Shaping a nanobody against an Hpt domain

The starting design is a nanobody that takes up no well-defined position on its target, an Hpt domain-containing protein from Hyphomicrobiales. Every structure here is computed, and every effect on binding is a judgment drawn from a modelled interface, not a measurement.

Target: MASAAVLEIEDHMNPHAVQPQASGRPVDLVHLSRFTLGDDKLQREVLQLFRVQANLFLERLESAGDVTKWHEAAHTIKGSARGIGAWSVAKAAEGAEQLNGPASQRAAEALDALRSAVCDATKYIDRLLAEH

Starting design: QVQLVESGGGLVQPGGRLRLSCAASGFTFSKSNMQWYRQSPGTERELVAAISSDGGKIDYGDSVKGRFTISRDNAKTTVYLEMNSLKPEDTATYYCSAFIEFYIYWGRGTQVTVSS

In silico complex, binder last:
Amino acid sequence: MASAAVLEIEDHMNPHAVQPQASGRPVDLVHLSRFTLGDDKLQREVLQLFRVQANLFLERLESAGDVTKWHEAAHTIKGSARGIGAWSVAKAAEGAEQLNGPASQRAAEALDALRSAVCDATKYIDRLLAEH
Amino acid sequence: QVQLVESGGGLVQPGGRLRLSCAASGFTFSKSNMQWYRQSPGTERELVAAISSDGGKIDYGDSVKGRFTISRDNAKTTVYLEMNSLKPEDTATYYCSAFIEFYIYWGRGTQVTVSS
């Protein structure tokens, strides 16, 4: 019985984030391992959930009709990405979140950057999940 | 709703001991890894100890290794931190945390003060 706590990210007390290390990988496995403690089953579950959530909210961002929906989708992707250590996705989502909605002159550029980052993270996650 | 409630903090002399408890509710405790973190004013929150859902894997921060012991009771949905040989540098707010799915939840913390 998993709670929908993943989608309720706005009221969490954030720790002082460990400074992101540029690992060259789309997902910072050192960050993730702090919480999974080498539990491969848990790691697989978390990566699967991120994959689904990131793509869902990317679609919502792409179809956002106003500033509020735009910010909500971008904010959700950013929070989820920071949770698992997908730092490039988080950075791209933050870039989109800073815009004044889908009518912004740079909205297409922000969507392209985020889509690319999510694609890279998804390919990496697929490889991890295939390896067992 | 996820809740994590720490207790057992207090004032203790150097060399003393304390036992912290974290009562958890609102999620499947037996499937969740649990952690203790601590933070002193002006510093970043640091890992103190982590324990896997079944208790089979444990990790400690370097500064507490050999002095602190993390444990859990899945029937009581509670995680514990036994702190022995306490030092002034262990003075901090201690936070219980849970990583559920890909999100981190935090308790409000309990203060531990080690001074003579």
């Amino acid at each position: 019985m998993a709670s929908a706590a993943v989608l309720e990210i706005e009221d969490h007390m954030n720790p002082h984030a460990v400074q992101p290390q540029a690992s060259g990988r789309p997902v910072d496995l050192v960050h993730l391992s702090r919480f999974t403690l080498g539990d491969d089953k848990l790691q697989r579950e978390v990566l699967q959930l991120f994959r689904v959530q990131a793509n869902l909210f990317l679609e919502r961002l792409e179809s956002a009709g106003d500033v509020t929906k735009w910010h909500e989708a971008a904010h959700t992707i950013k929070g989820s990405a920071r949770g698992i250590g997908a730092w490039s996705v988080a950075k791209a989502a933050e870039g989109a979140e800073q815009l004044n909605g889908p009518a912004s002159q740079r909205a297409a550029e922000a969507l392209d950057a985020l889509r690319s980052a999510v694609c890279d993270a998804t390919k990496y996650i697929d490889r991890l999940l295939a390896e067992h | 709703q996820v809740q994590l409630v720490e207790s057992g903090g207090g004032l203790v002399q150097p060399g003393g001991r304390l036992r912290l408890s974290c009562a958890a509710s609102g999620f499947t405790f037996s499937k969740s890894n649990m952690q203790w973190y601590r933070q002193s004013p002006g510093t970043e929150r640091e890992l103190v100890a982590a324990i896997s859902s079944d208790g089979g894997k444990i990790d400690y921060g370097d500064s507490v290794k050999g002095r602190f012991t993390i444990s859990r009771d899945n029937a009581k949905t509670t995680v514990y931190l036994e702190m022995n040989s306490l030092k002034p540098e262990d003075t901090a707010t201690y936070y219980c945390s849970a990583f559920i799915e890909f999100y981190i939840y935090w308790g409000r913390g309990t203060q531990v003060t080690v001074s003579s």

Residues are numbered sequentially along each chain, not by an antibody scheme. All mutations are in the nanobody, and each trial is compared with the working design, the best so far.

What does F99M+Y103F do in CDR3? Predicted binding is improved, and the pair becomes the working design. The nanobody now settles into place, with Met99 against the target's Leu32, Phe35, Val46 and Gly83, and Phe103 against Ile9, Gly79 and Ser80. Flexible methionine may suit this uneven nonpolar patch, and losing a hydroxyl may ease the ring's approach, but neither mutation can be credited alone.

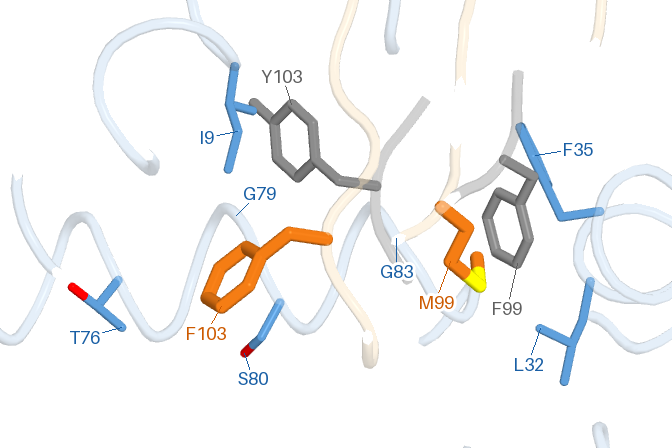
F99M+Y103F near target Leu32, Phe35, Gly79, Ser80 and Gly83, with old side chains gray, new ones orange and target residues blue. These views use one predicted model apiece and draw its polar contacts as dashes; only those that persist from model to model count as bonds in the text.

How does I104Y fare, also in CDR3? It brings a large predicted loss. Ile104 rests on the target's Phe35 and Gly83, whereas the tyrosine variant finds no reliable placement. Glycine lets a partner come close to the helix backbone, and a long ring probably cannot fit there.

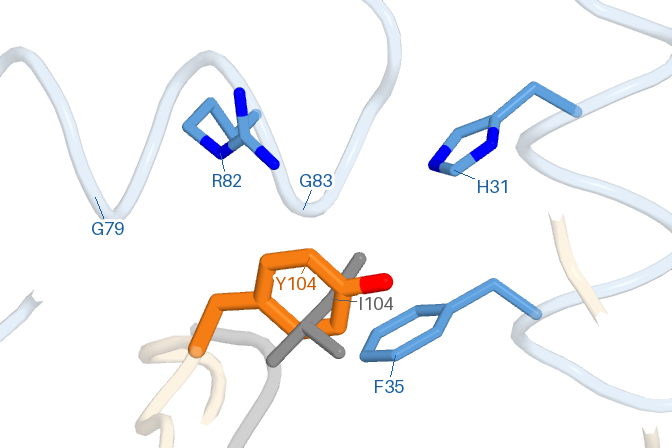
I104Y beside target His31, Phe35, Arg82 and Gly83.

What about S52H+Y105H, in CDR2 and CDR3? This variant is predicted to bind worse. Ser52 only grazes the target's Leu37 and Tyr105 has no consistent partner, yet with both histidines the binding position becomes uncertain. The contacts do not explain why.

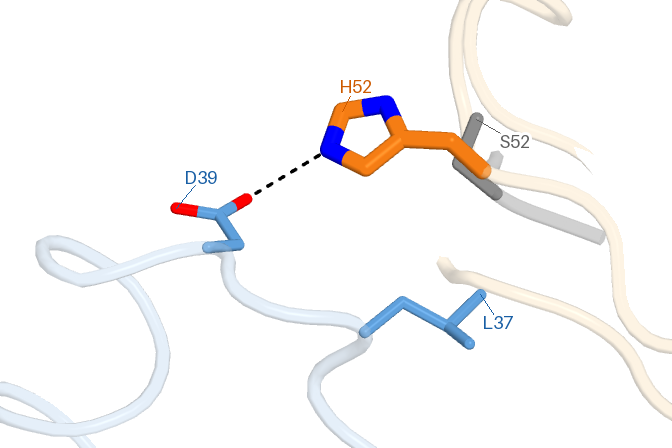
S52H near target Leu37 and Asp39.

What follows from E101L+F102P in CDR3? Predicted binding is reduced, and no clear arrangement emerges. Beforehand, Glu101 lies on the target's Leu49, and Phe102 meets Leu49, Phe50, Gln53 and Ser80. Proline removes that ring and constrains the backbone, making it a plausible cause, though the leucine may contribute.

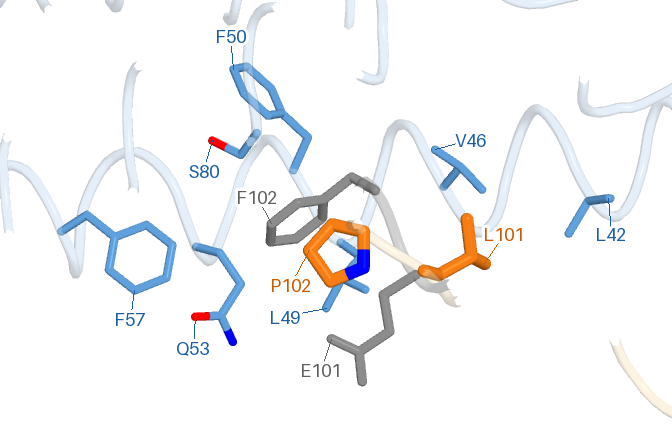
E101L+F102P laid onto the earlier design's pose, near target Leu49, Phe50, Gln53 and Ser80.

What is the effect of M99F+E101R? The pair is computed to be unfavorable. Met99 sits in the target's patch around Phe35 and Glu101 touches Leu49, but the variant docks ambiguously. A rigid ring may fit the patch less well than methionine, although the charge reversal at 101 could also matter.

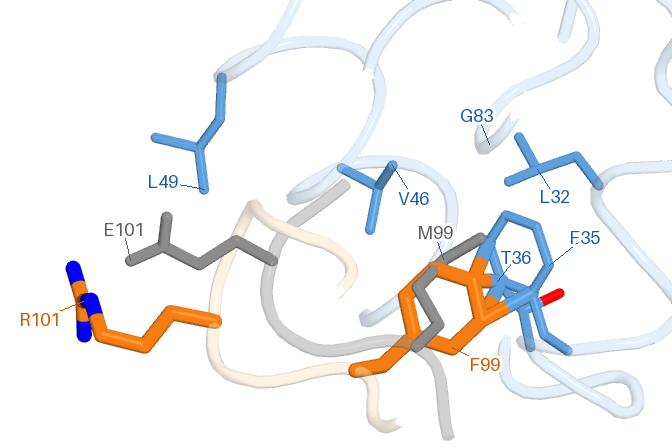
M99F+E101R among target Leu32, Phe35, Val46 and Leu49.

What happens with F102Q? It gives a large predicted gain and is carried forward. Gln102 gives up the ring's contact with the target's Phe50, still touches Leu49 and Ser80, and adds hydrogen bonds to Gln53 and Ser80. This spot is partly polar, so an amide likely satisfies groups that phenylalanine can only cover.

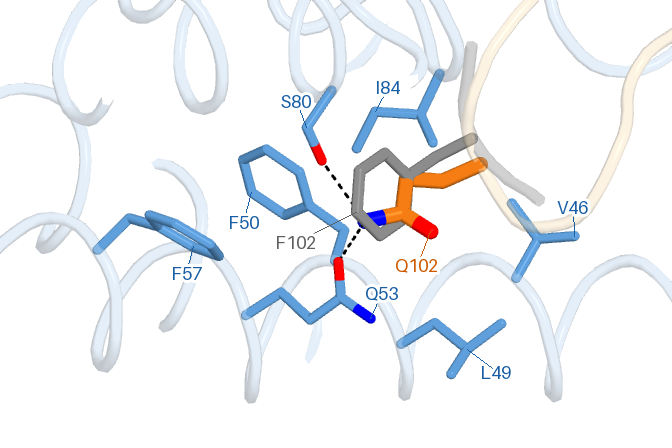
F102Q with target Leu49, Phe50, Gln53 and Ser80.

How does I104V compare? Predicted binding is essentially unchanged, so Ile104 stays. Valine reaches the same target residues, Phe35 and Gly83. Taken with the tyrosine result, this suggests that a compact, branched side chain is what fits, with isoleucine's extra carbon adding little.

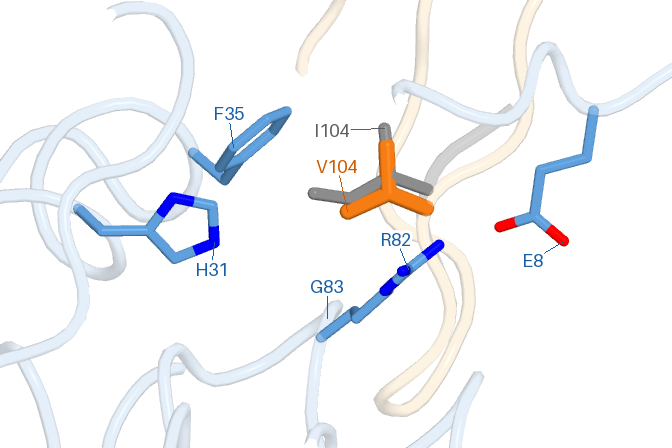
I104V beside target His31, Phe35 and Gly83.

What does Q102P do? The variant is expected to be a much weaker binder, and it has no settled position. Proline cannot reproduce glutamine's hydrogen bonds to the target's Gln53 and Ser80, and it may also distort the loop. This time proline is the only change, so the loss belongs to it.

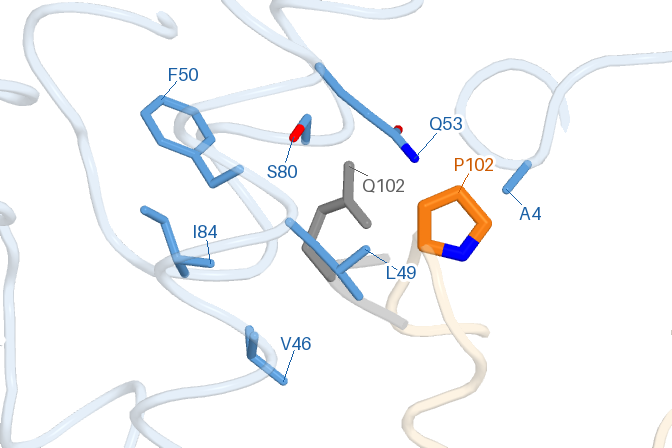
Q102P laid onto the earlier design's pose, near target Leu49, Gln53 and Ser80.

What comes of S32N+E101K, in CDR1 and CDR3? Predicted binding is improved, and both mutations join the working design. Neither serine nor asparagine at 32 has a lasting target contact, and Lys101 lies on the target's Leu49 as glutamate does. The nanobody shifts on the target, but these contacts reveal neither the reason for the gain nor which mutation supplies it.

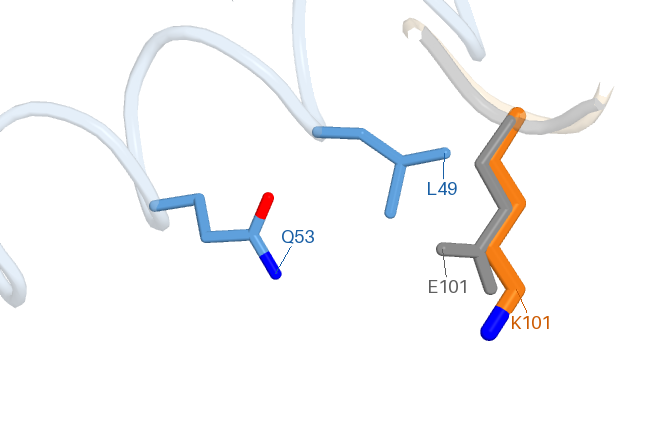
E101K near target Leu49 and Gln53.

How does N33D+K101R turn out? It is computed to be strongly unfavorable, leaving the nanobody's placement in doubt. Asn33 in CDR1 hydrogen-bonds to the backbone of the target's Phe35 and touches Leu37, while Lys101 rests on Leu49. Aspartate lacks asparagine's hydrogen-bond donor and would put a charge beside a nonpolar residue, which could explain the loss. However, Arg101 also appears in an earlier losing pair and may share the blame.

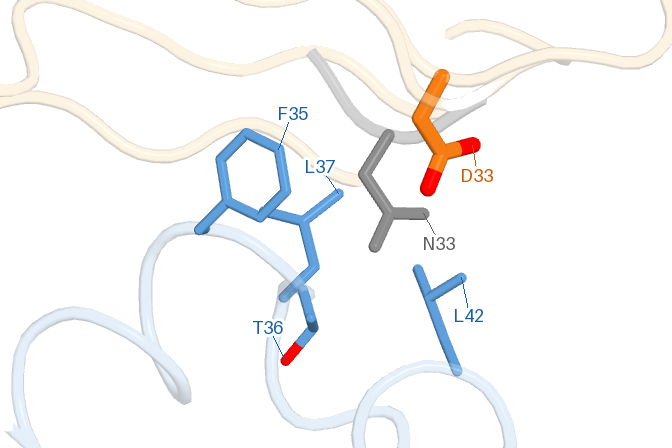
N33D beside target Phe35, Thr36 and Leu37.

What does Y105L change? The variant is predicted to bind worse. In the current arrangement Tyr105 lies against the target's Val6. Leucine keeps that contact, and the nanobody's Phe103 even picks up target Leu7. Tyrosine's broad ring may cover this loop better, but the contacts alone do not account for the loss.

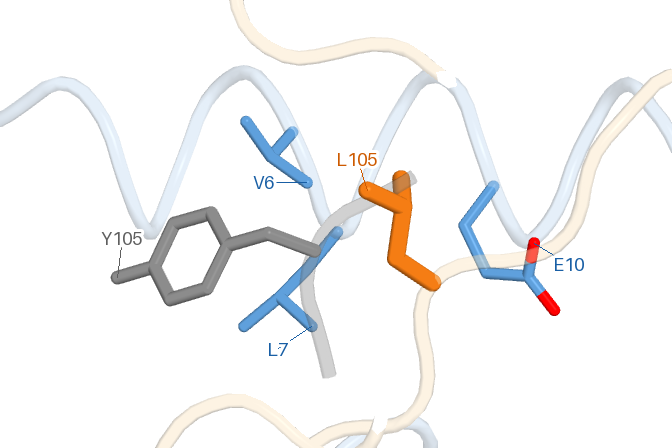
Y105L near target Val6, Leu7 and Glu10.

What about S52D+K101W? The result is a large predicted loss. Asp52 skims the target's Leu37 just as serine does, and Trp101 takes over lysine's contact with Leu49. With the partners unchanged, the cause is unclear. Added negative charge, lost positive charge and tryptophan's bulk are all candidates.

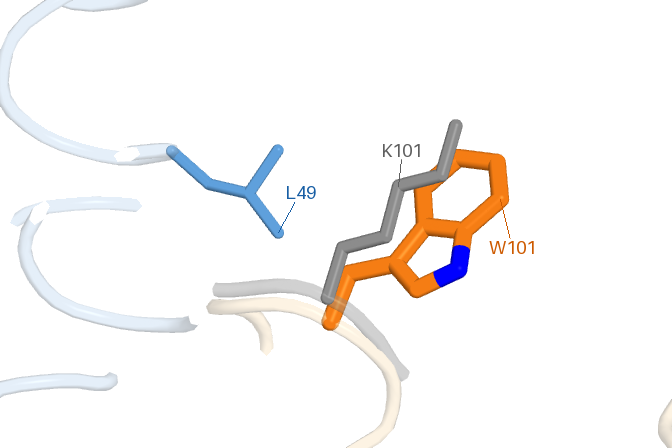
K101W beside target Leu49.

How does K101F+Q102S fare? Predicted binding is reduced. Phe101 still meets the target's Leu49, and Ser102 keeps the hydrogen bonds to Gln53 and Ser80 but no longer touches Leu49. Glutamine's length may let it pack and hydrogen-bond at once, although replacing lysine could be the costly part.

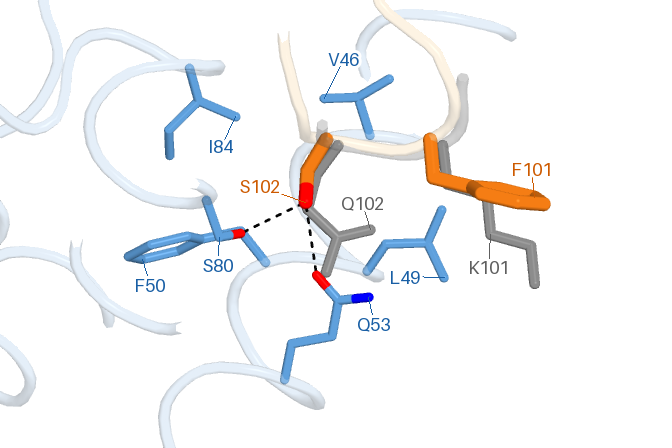
K101F+Q102S near target Leu49, Gln53 and Ser80.

What is the outcome of I58T+M99F? This design is expected to be a weaker binder. Position 58 in CDR2 makes no regular target contact with either side chain. Phe99 holds on to the target's Phe35 and Val46 but loses methionine's contacts with Leu32 and Gly83. The nanobody's Asn33 also comes away from target Leu37, and its Gln102 from Leu49. This suggests the ring seats less deeply and disturbs nearby contacts, though an effect of Thr58 cannot be excluded.

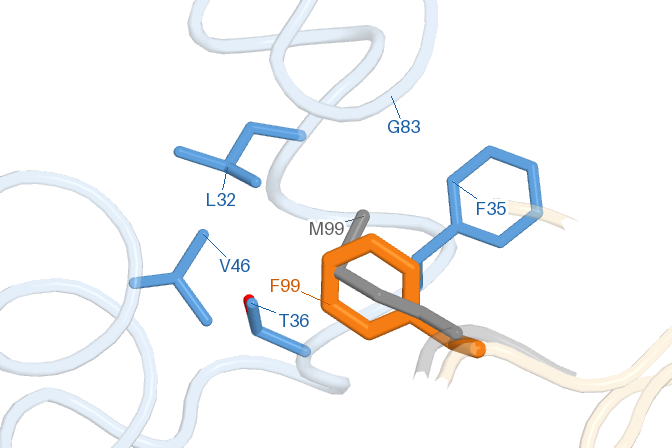
M99F among target Leu32, Phe35, Val46 and Gly83.

What does S52R do? Predicted binding stays about the same, and Ser52 is retained. Arginine, like serine, only brushes the target's Leu37. The position seems to lie at the rim, where a long side chain can point into solvent, so size alone is unlikely to explain the earlier losses involving 52.

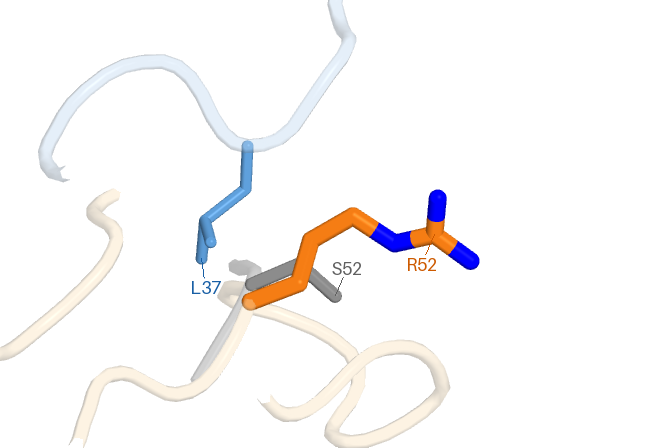
S52R near target Leu37.

What results from M99F+Q102K? The variant is predicted to bind far worse and cannot be placed reliably. It replaces both the methionine that fills the target's patch around Phe35 and the glutamine that bonds to Gln53 and Ser80. Lysine's charged tip can donate hydrogen bonds but cannot accept them, so it may be a poor substitute for an amide. The two effects cannot be separated.

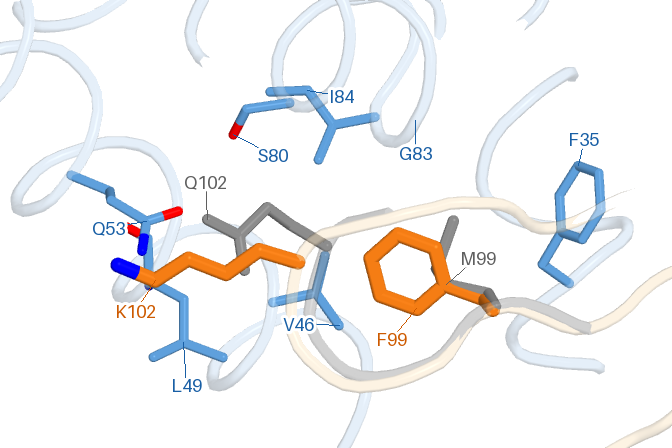
M99F+Q102K laid onto the earlier design's pose, near target Phe35, Val46, Gln53 and Ser80.

The best design overall carries S32N+F99M+E101K+F102Q+Y103F. It is predicted to bind far better than the starting design, with a confidently modelled interface.

Final design: QVQLVESGGGLVQPGGRLRLSCAASGFTFSKNNMQWYRQSPGTERELVAAISSDGGKIDYGDSVKGRFTISRDNAKTTVYLEMNSLKPEDTATYYCSAMIKQFIYWGRGTQVTVSS

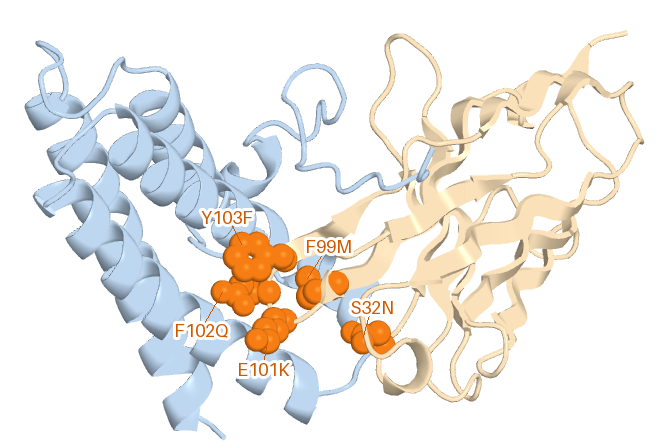
The whole final complex, with the target pale blue, the nanobody pale orange and side chains that differ from the start as orange spheres.

The predictions favor a binder whose CDR3 pairs close nonpolar packing with well-placed hydrogen bonds. The clearest preferences are glutamine at 102, bonding to the target's Gln53 and Ser80 while touching Leu49, and a compact isoleucine or valine at 104, against Phe35 and Gly83. Tyrosine is preferred to leucine at 105, over target Val6.

The best design also has flexible Met99 in the target's Leu32, Phe35 and Val46 patch, Lys101 on Leu49, Phe103 on Gln53, Gly79 and Ser80, and Asn33 bonding to the Phe35 backbone. These are worth keeping, though none is tested alone. Framework residues complete the interface, with Gln35 and Tyr37 on target Phe35, and Arg45 and Tyr95 at target Met13.

The predictions argue most directly against proline at 102 and tyrosine at 104. On the weaker evidence of paired mutations, they also discourage phenylalanine at 99, aspartate at 33, and arginine or aromatic rings at 101.